Side-chain chemistry of a minibinder against an HxlR-type protein

A surface that mixes positive charges, hydrogen-bonding groups and a nonpolar loop asks a binder to satisfy several kinds of chemistry at once. Such a site, on a bacterial HTH hxlR-type domain-containing protein, was the target of a 63-residue minibinder. All structures and binding effects described here were computed, and none was measured.

Target sequence: MEPDVFDPNCGSREVLDLIADKWSALILYALRGRTLRHAELRRALGGISQKMLTQTLRTLETDGIVRRVAFPVVPPHVEYSLTALGESLSPLLTEVCRWAEDNLTDIQAARAVNAHG

Starting binder sequence: EKLDFKDMTLTPVYNGDDFLALYLNGKDENGEEVEYEFPVDGYKKDSEEFKKLYEEAKEKYLN

Predicted complex (target, then binder):
Amino acid sequence: MEPDVFDPNCGSREVLDLIADKWSALILYALRGRTLRHAELRRALGGISQKMLTQTLRTLETDGIVRRVAFPVVPPHVEYSLTALGESLSPLLTEVCRWAEDNLTDIQAARAVNAHG
Amino acid sequence: EKLDFKDMTLTPVYNGDDFLALYLNGKDENGEEVEYEFPVDGYKKDSEEFKKLYEEAKEKYLN
């Protein structure tokens, strides 16, 4: 059976849901070429709760996008990085993030015009 | 890194019955916030493995 994003029963739609999640996109953007701890990711993302970041990282780990490595040291130390699959996805999400930054002003202008009424 | 154990707290995170993570939060000697993550598997809430981890962390890092 060939994957088809227009088939509502195809698992590829769940992959699109992952891509559409802003916290997932920001995590992959932050981890591009980097290995970070939870606290470092939390600071980089800004505005994310400890619970939300934990849940999102667990989802990404389960989906094979993020690798979690624990070290037997004191104090405890856990690092996050992208898997090969995550590295293949990261450039696409980076471009989405850059598009958002580049086009924010145009979107805001459109909103101001279209809210008139 | 030097820790200020007076300010340390333990925060578990769950998804339903699954224990996802345990964090140690506090401040370093410069007053900067620190957060350490324990290596945990998806333990059930109140499992023996979680209880042991939590009590060991409490004994070692709190007080």

Each variant carried one mutation and was compared with the incumbent, the best design up to that point.

The first variant changed binder tyrosine 23 to methionine. From the second strand, the tyrosine lay against target His38, Gln50 and Thr54, hydrogen bonding to His38 and Thr54. Predicted binding weakened relative to the incumbent. Methionine still met His38 and Gln50 but lost the hydrogen bonds and the Thr54 contact, so the missing ring, hydroxyl or both could have been responsible.

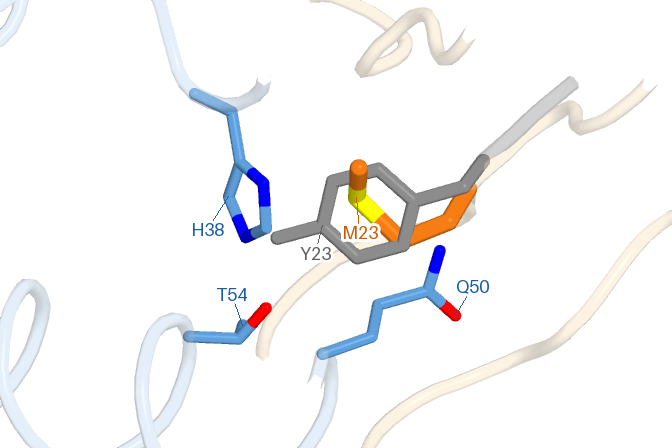
Tyrosine 23 (gray) to methionine (orange), with target His38, Gln50 and Thr54 in blue. The close-ups each come from a single predicted structure, whose polar contacts are dashed; the discussion ignores those that don't recur across predictions.

In the binder's helix, tyrosine 61 to asparagine replaced a ring resting on target Val74 and Pro76. Predicted affinity was greatly reduced. No reliable bound arrangement emerged, but a small polar side chain would plausibly cover this nonpolar loop poorly.

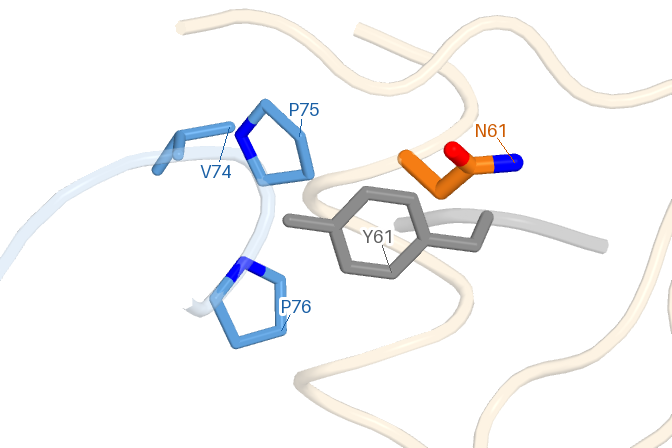
Tyrosine 61 to asparagine, superimposed on the earlier design's pose, with target Val74, Pro75 and Pro76.

Alanine 57 to tyrosine altered a helix position that had no steady contact with the target. In the model, the mutation favored complex formation, and this variant became the incumbent. The new ring only grazed target Pro76, but binder Tyr36 gained hydrogen bonds to the backbone of target Pro75 and Pro76, and binder Glu1 paired with target Arg37. Although some other contacts disappeared, the added bulk may have helped seat the binder against the loop.

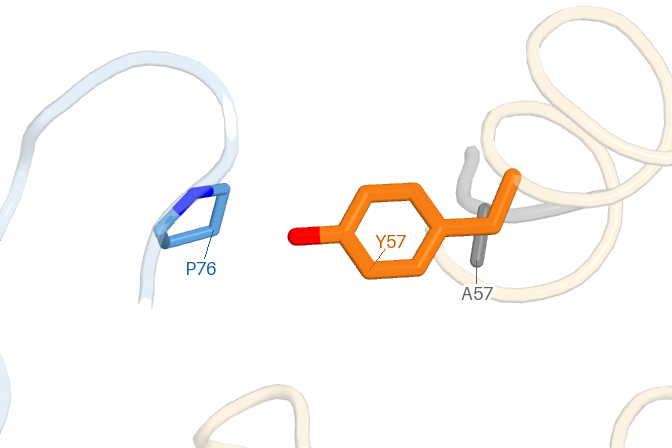
Alanine 57 to tyrosine, with target Pro76.

On the first strand, threonine 11 to aspartate replaced a residue that brushed target Gln50. With this mutation the modelled complex strengthened, and it was carried forward alongside Tyr57. Aspartate made no steady target contact, so the contacts did not explain the gain, though general attraction to the positively charged site was possible.

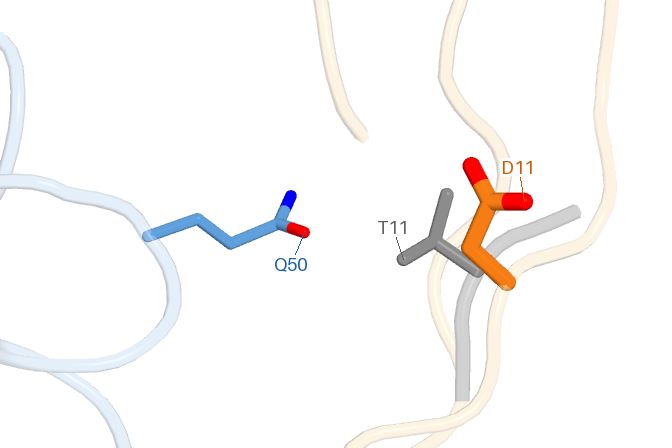
Threonine 11 to aspartate, with target Gln50.

Phenylalanine 38 to tryptophan enlarged a ring on the binder's third strand that sat against target Pro76. Computed binding was much weaker than the incumbent's. Tryptophan still met Pro76, but binder Glu1 lost its contacts with target Arg37 and Pro75, and binder Tyr36 its hydrogen bond to Pro75. The larger ring probably disturbed its neighbors.

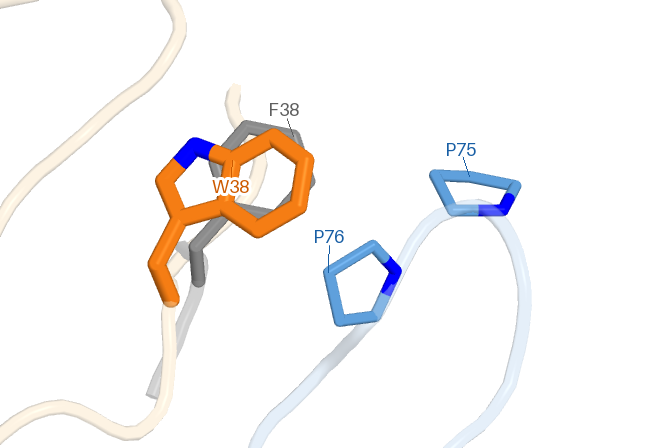
Phenylalanine 38 to tryptophan, with target Pro75 and Pro76.

Phenylalanine 19 to aspartate changed a second-strand residue in marginal contact with target Arg58. Predicted affinity was essentially unchanged, and the incumbent stayed. Aspartate formed a salt bridge with Arg58, while binder Leu20 lost its packing against target Thr54 and Gln55, perhaps cancelling any benefit.

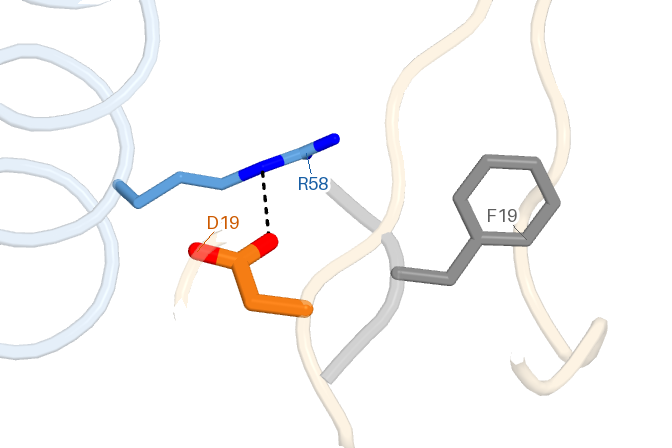
Phenylalanine 19 to aspartate, with target Arg58.

Tyrosine 57 to lysine replaced the helix ring that grazed target Pro76. Relative to the incumbent, the mutation was predicted to strongly disfavor complex formation. Lysine found no steady partner, and binder Tyr36 lost its hydrogen bonds to the target loop. Those bonds had arrived with Tyr57 and left with it, suggesting that the ring acted as a support.

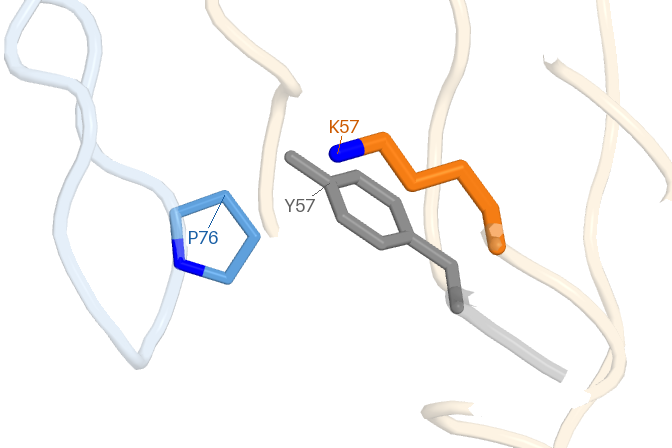
Tyrosine 57 to lysine, with target Pro76.

Valine 40 to isoleucine lengthened a binder loop residue that lightly touched target Arg58 and Arg68. Owing to this mutation, the modelled complex weakened. Isoleucine brushed only Arg68, and binder Leu3 packing and a Tyr36 hydrogen bond were lost at target Pro75. The extra carbon may have shifted how the binder sat.

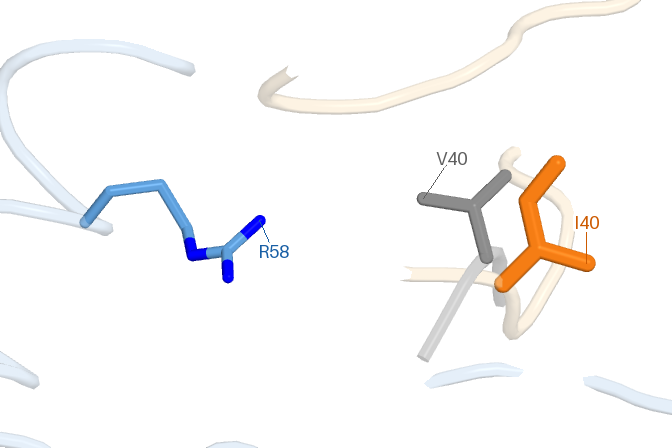
Valine 40 to isoleucine, with target Arg58.

Tyrosine 23 to serine shortened the side chain that lay against target His38 and Gln50 and hydrogen bonded to His38 and Thr54. Predicted binding fell far below the incumbent's. Serine made a hydrogen bond to Gln50 but supplied none of the packing, suggesting that a hydroxyl could not stand in for the ring.

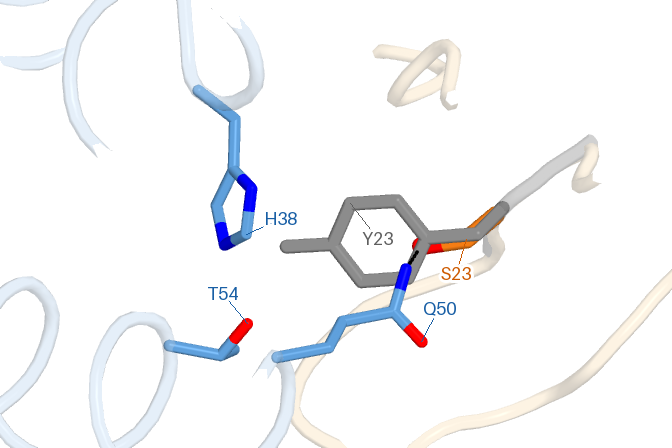
Tyrosine 23 to serine, with target His38, Gln50 and Thr54.

On the third strand, tyrosine 36 to leucine replaced a residue that covered target Pro75, Pro76 and His77 and hydrogen bonded to the backbone of the prolines. Computed affinity was sharply reduced. Leucine reached only Pro75. Nonpolar character alone was apparently insufficient, although this variant did not separate the roles of ring and hydroxyl.

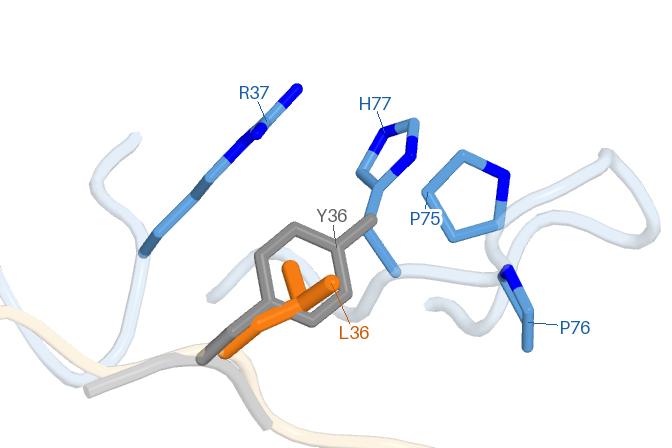
Tyrosine 36 to leucine, with target Arg37, Pro75, Pro76 and His77.

Tyrosine 23 to phenylalanine removed just the hydroxyl that bonded to target His38 and Thr54. The mutation was predicted to favor complex formation, and it joined Tyr57 and Asp11 in the incumbent. Phenylalanine kept the packing against target His38 and Gln50. Together with the methionine and serine results, this pointed to the ring as the useful part. The hydroxyl's bonds may not have repaid the cost of removing it from water.

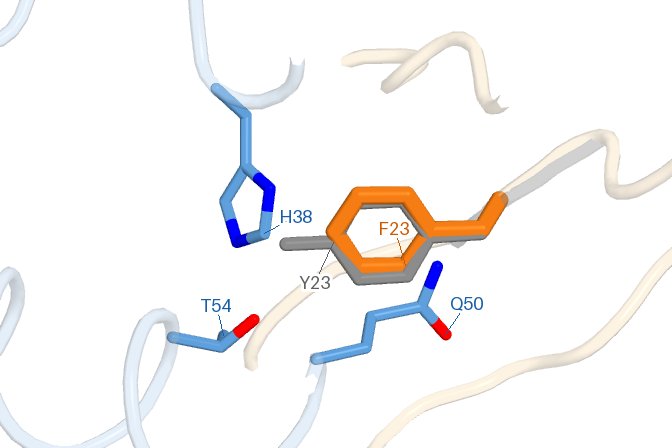
Tyrosine 23 to phenylalanine, with target His38, Gln50 and Thr54.

Phenylalanine 19 to alanine removed the ring that skimmed target Arg58. The modelled complex remained about as stable as before, and the mutation was not kept. Alanine had no steady target contact. As with aspartate, the result implied that this side chain mattered little.

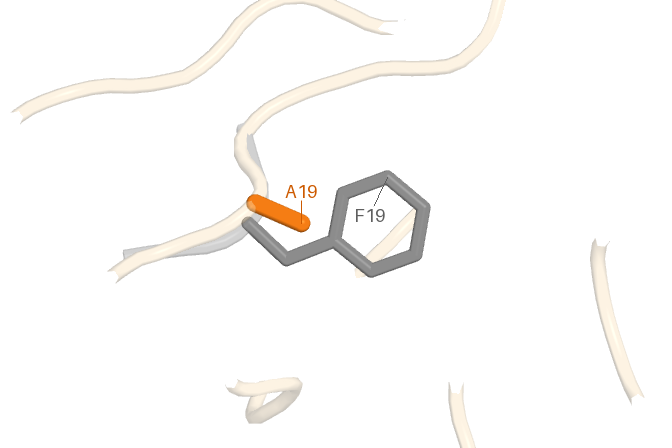
Phenylalanine 19 to alanine, with no target residue near enough to be drawn.

Glutamate 35 to arginine reversed a charge on the third strand. The glutamate formed a salt bridge with target Arg42, hydrogen bonded to His38 and Gln50, and touched Ala39. Predicted binding weakened greatly relative to the incumbent. Arginine kept a hydrogen bond to Gln50 but placed its positive charge beside Arg42, probably turning attraction into repulsion.

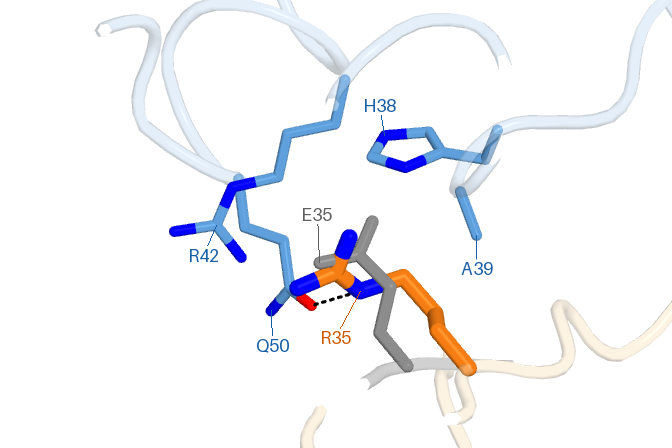
Glutamate 35 to arginine, with target His38, Ala39, Arg42 and Gln50.

Glutamate 35 to lysine exchanged the same partner of target Arg42 for an amine. Expected affinity was much reduced. The binder could not be placed with confidence, so repulsion was a chemical inference only.

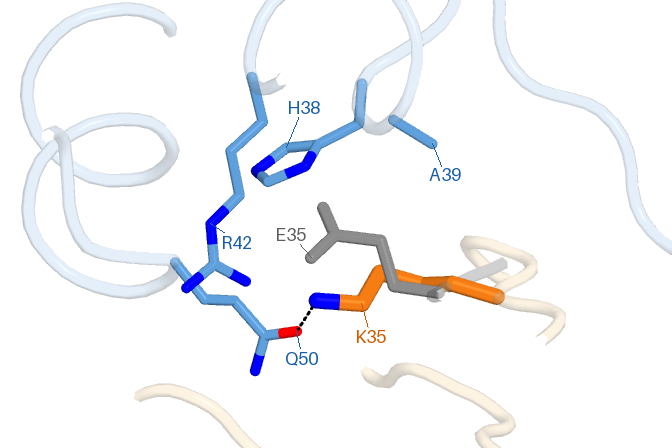
Glutamate 35 to lysine, with target His38, Ala39, Arg42 and Gln50.

Valine 40 to threonine put a similarly sized polar residue where valine brushed target Arg58 and Arg68. In the prediction, this disfavored complex formation. Threonine, like isoleucine, kept only a light contact with Arg68. Valine's size and nonpolar surface may both have suited the position, but such faint contacts explained little.

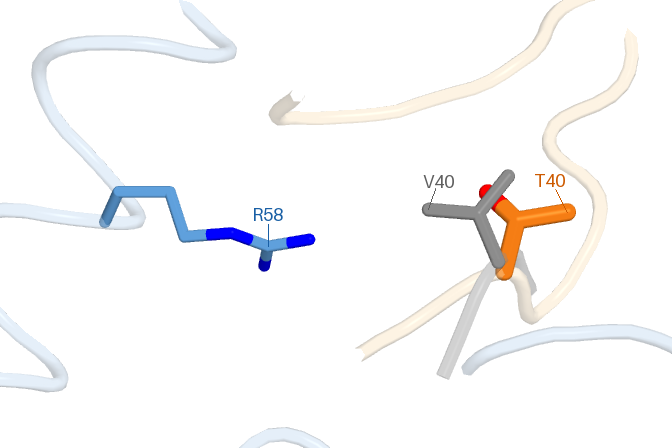
Valine 40 to threonine, with target Arg58.

Glutamate 35 to glutamine neutralized the residue facing target His38, Ala39, Arg42 and Gln50 while preserving its shape. Owing to this mutation, the modelled complex weakened greatly. Glutamine retained hydrogen bonds to His38 and Gln50 but lost the Arg42 salt bridge, and binder Glu1 and Tyr36 also lost polar contacts. The negative charge itself therefore appeared to matter.

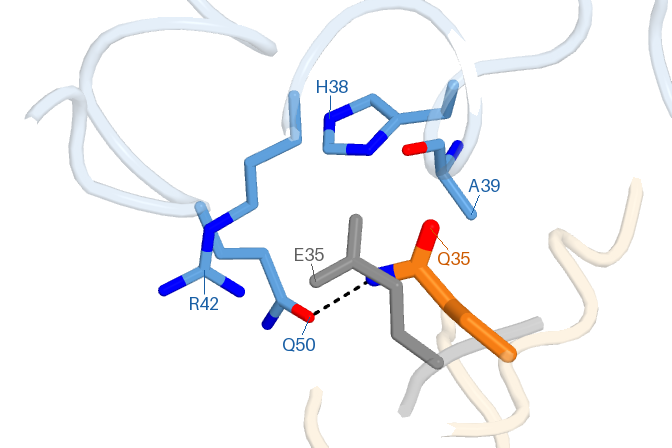
Glutamate 35 to glutamine, with target His38, Ala39, Arg42 and Gln50.

The best design combined threonine 11 to aspartate, tyrosine 23 to phenylalanine and alanine 57 to tyrosine. It was predicted to bind far better than the starting design, with a confidently modelled interface.

Final binder sequence: EKLDFKDMTLDPVYNGDDFLALFLNGKDENGEEVEYEFPVDGYKKDSEEFKKLYEEYKEKYLN

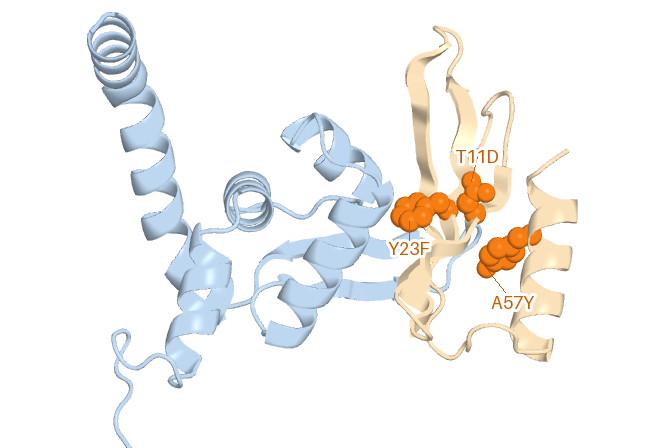
The final complex, with the target in pale blue, the binder in pale orange and the side chains that differ from the start as orange spheres.

Against the target's helices, the predictions favored a negatively charged glutamate at binder position 35, facing target Arg42, and a phenylalanine ring at position 23, resting on target His38 and Gln50. Against the target's proline loop, they favored an aromatic cluster of binder Tyr36, Phe38 and Tyr61, apparently supported by Tyr57. Aspartate was preferred at binder position 11 and valine at 40, whereas position 19 tolerated both replacements tried. The predictions disfavored a neutral or positive residue at 35, loss of the ring at 23, 36, 57 or 61, extra bulk at 38 or 40, and added polarity at 40.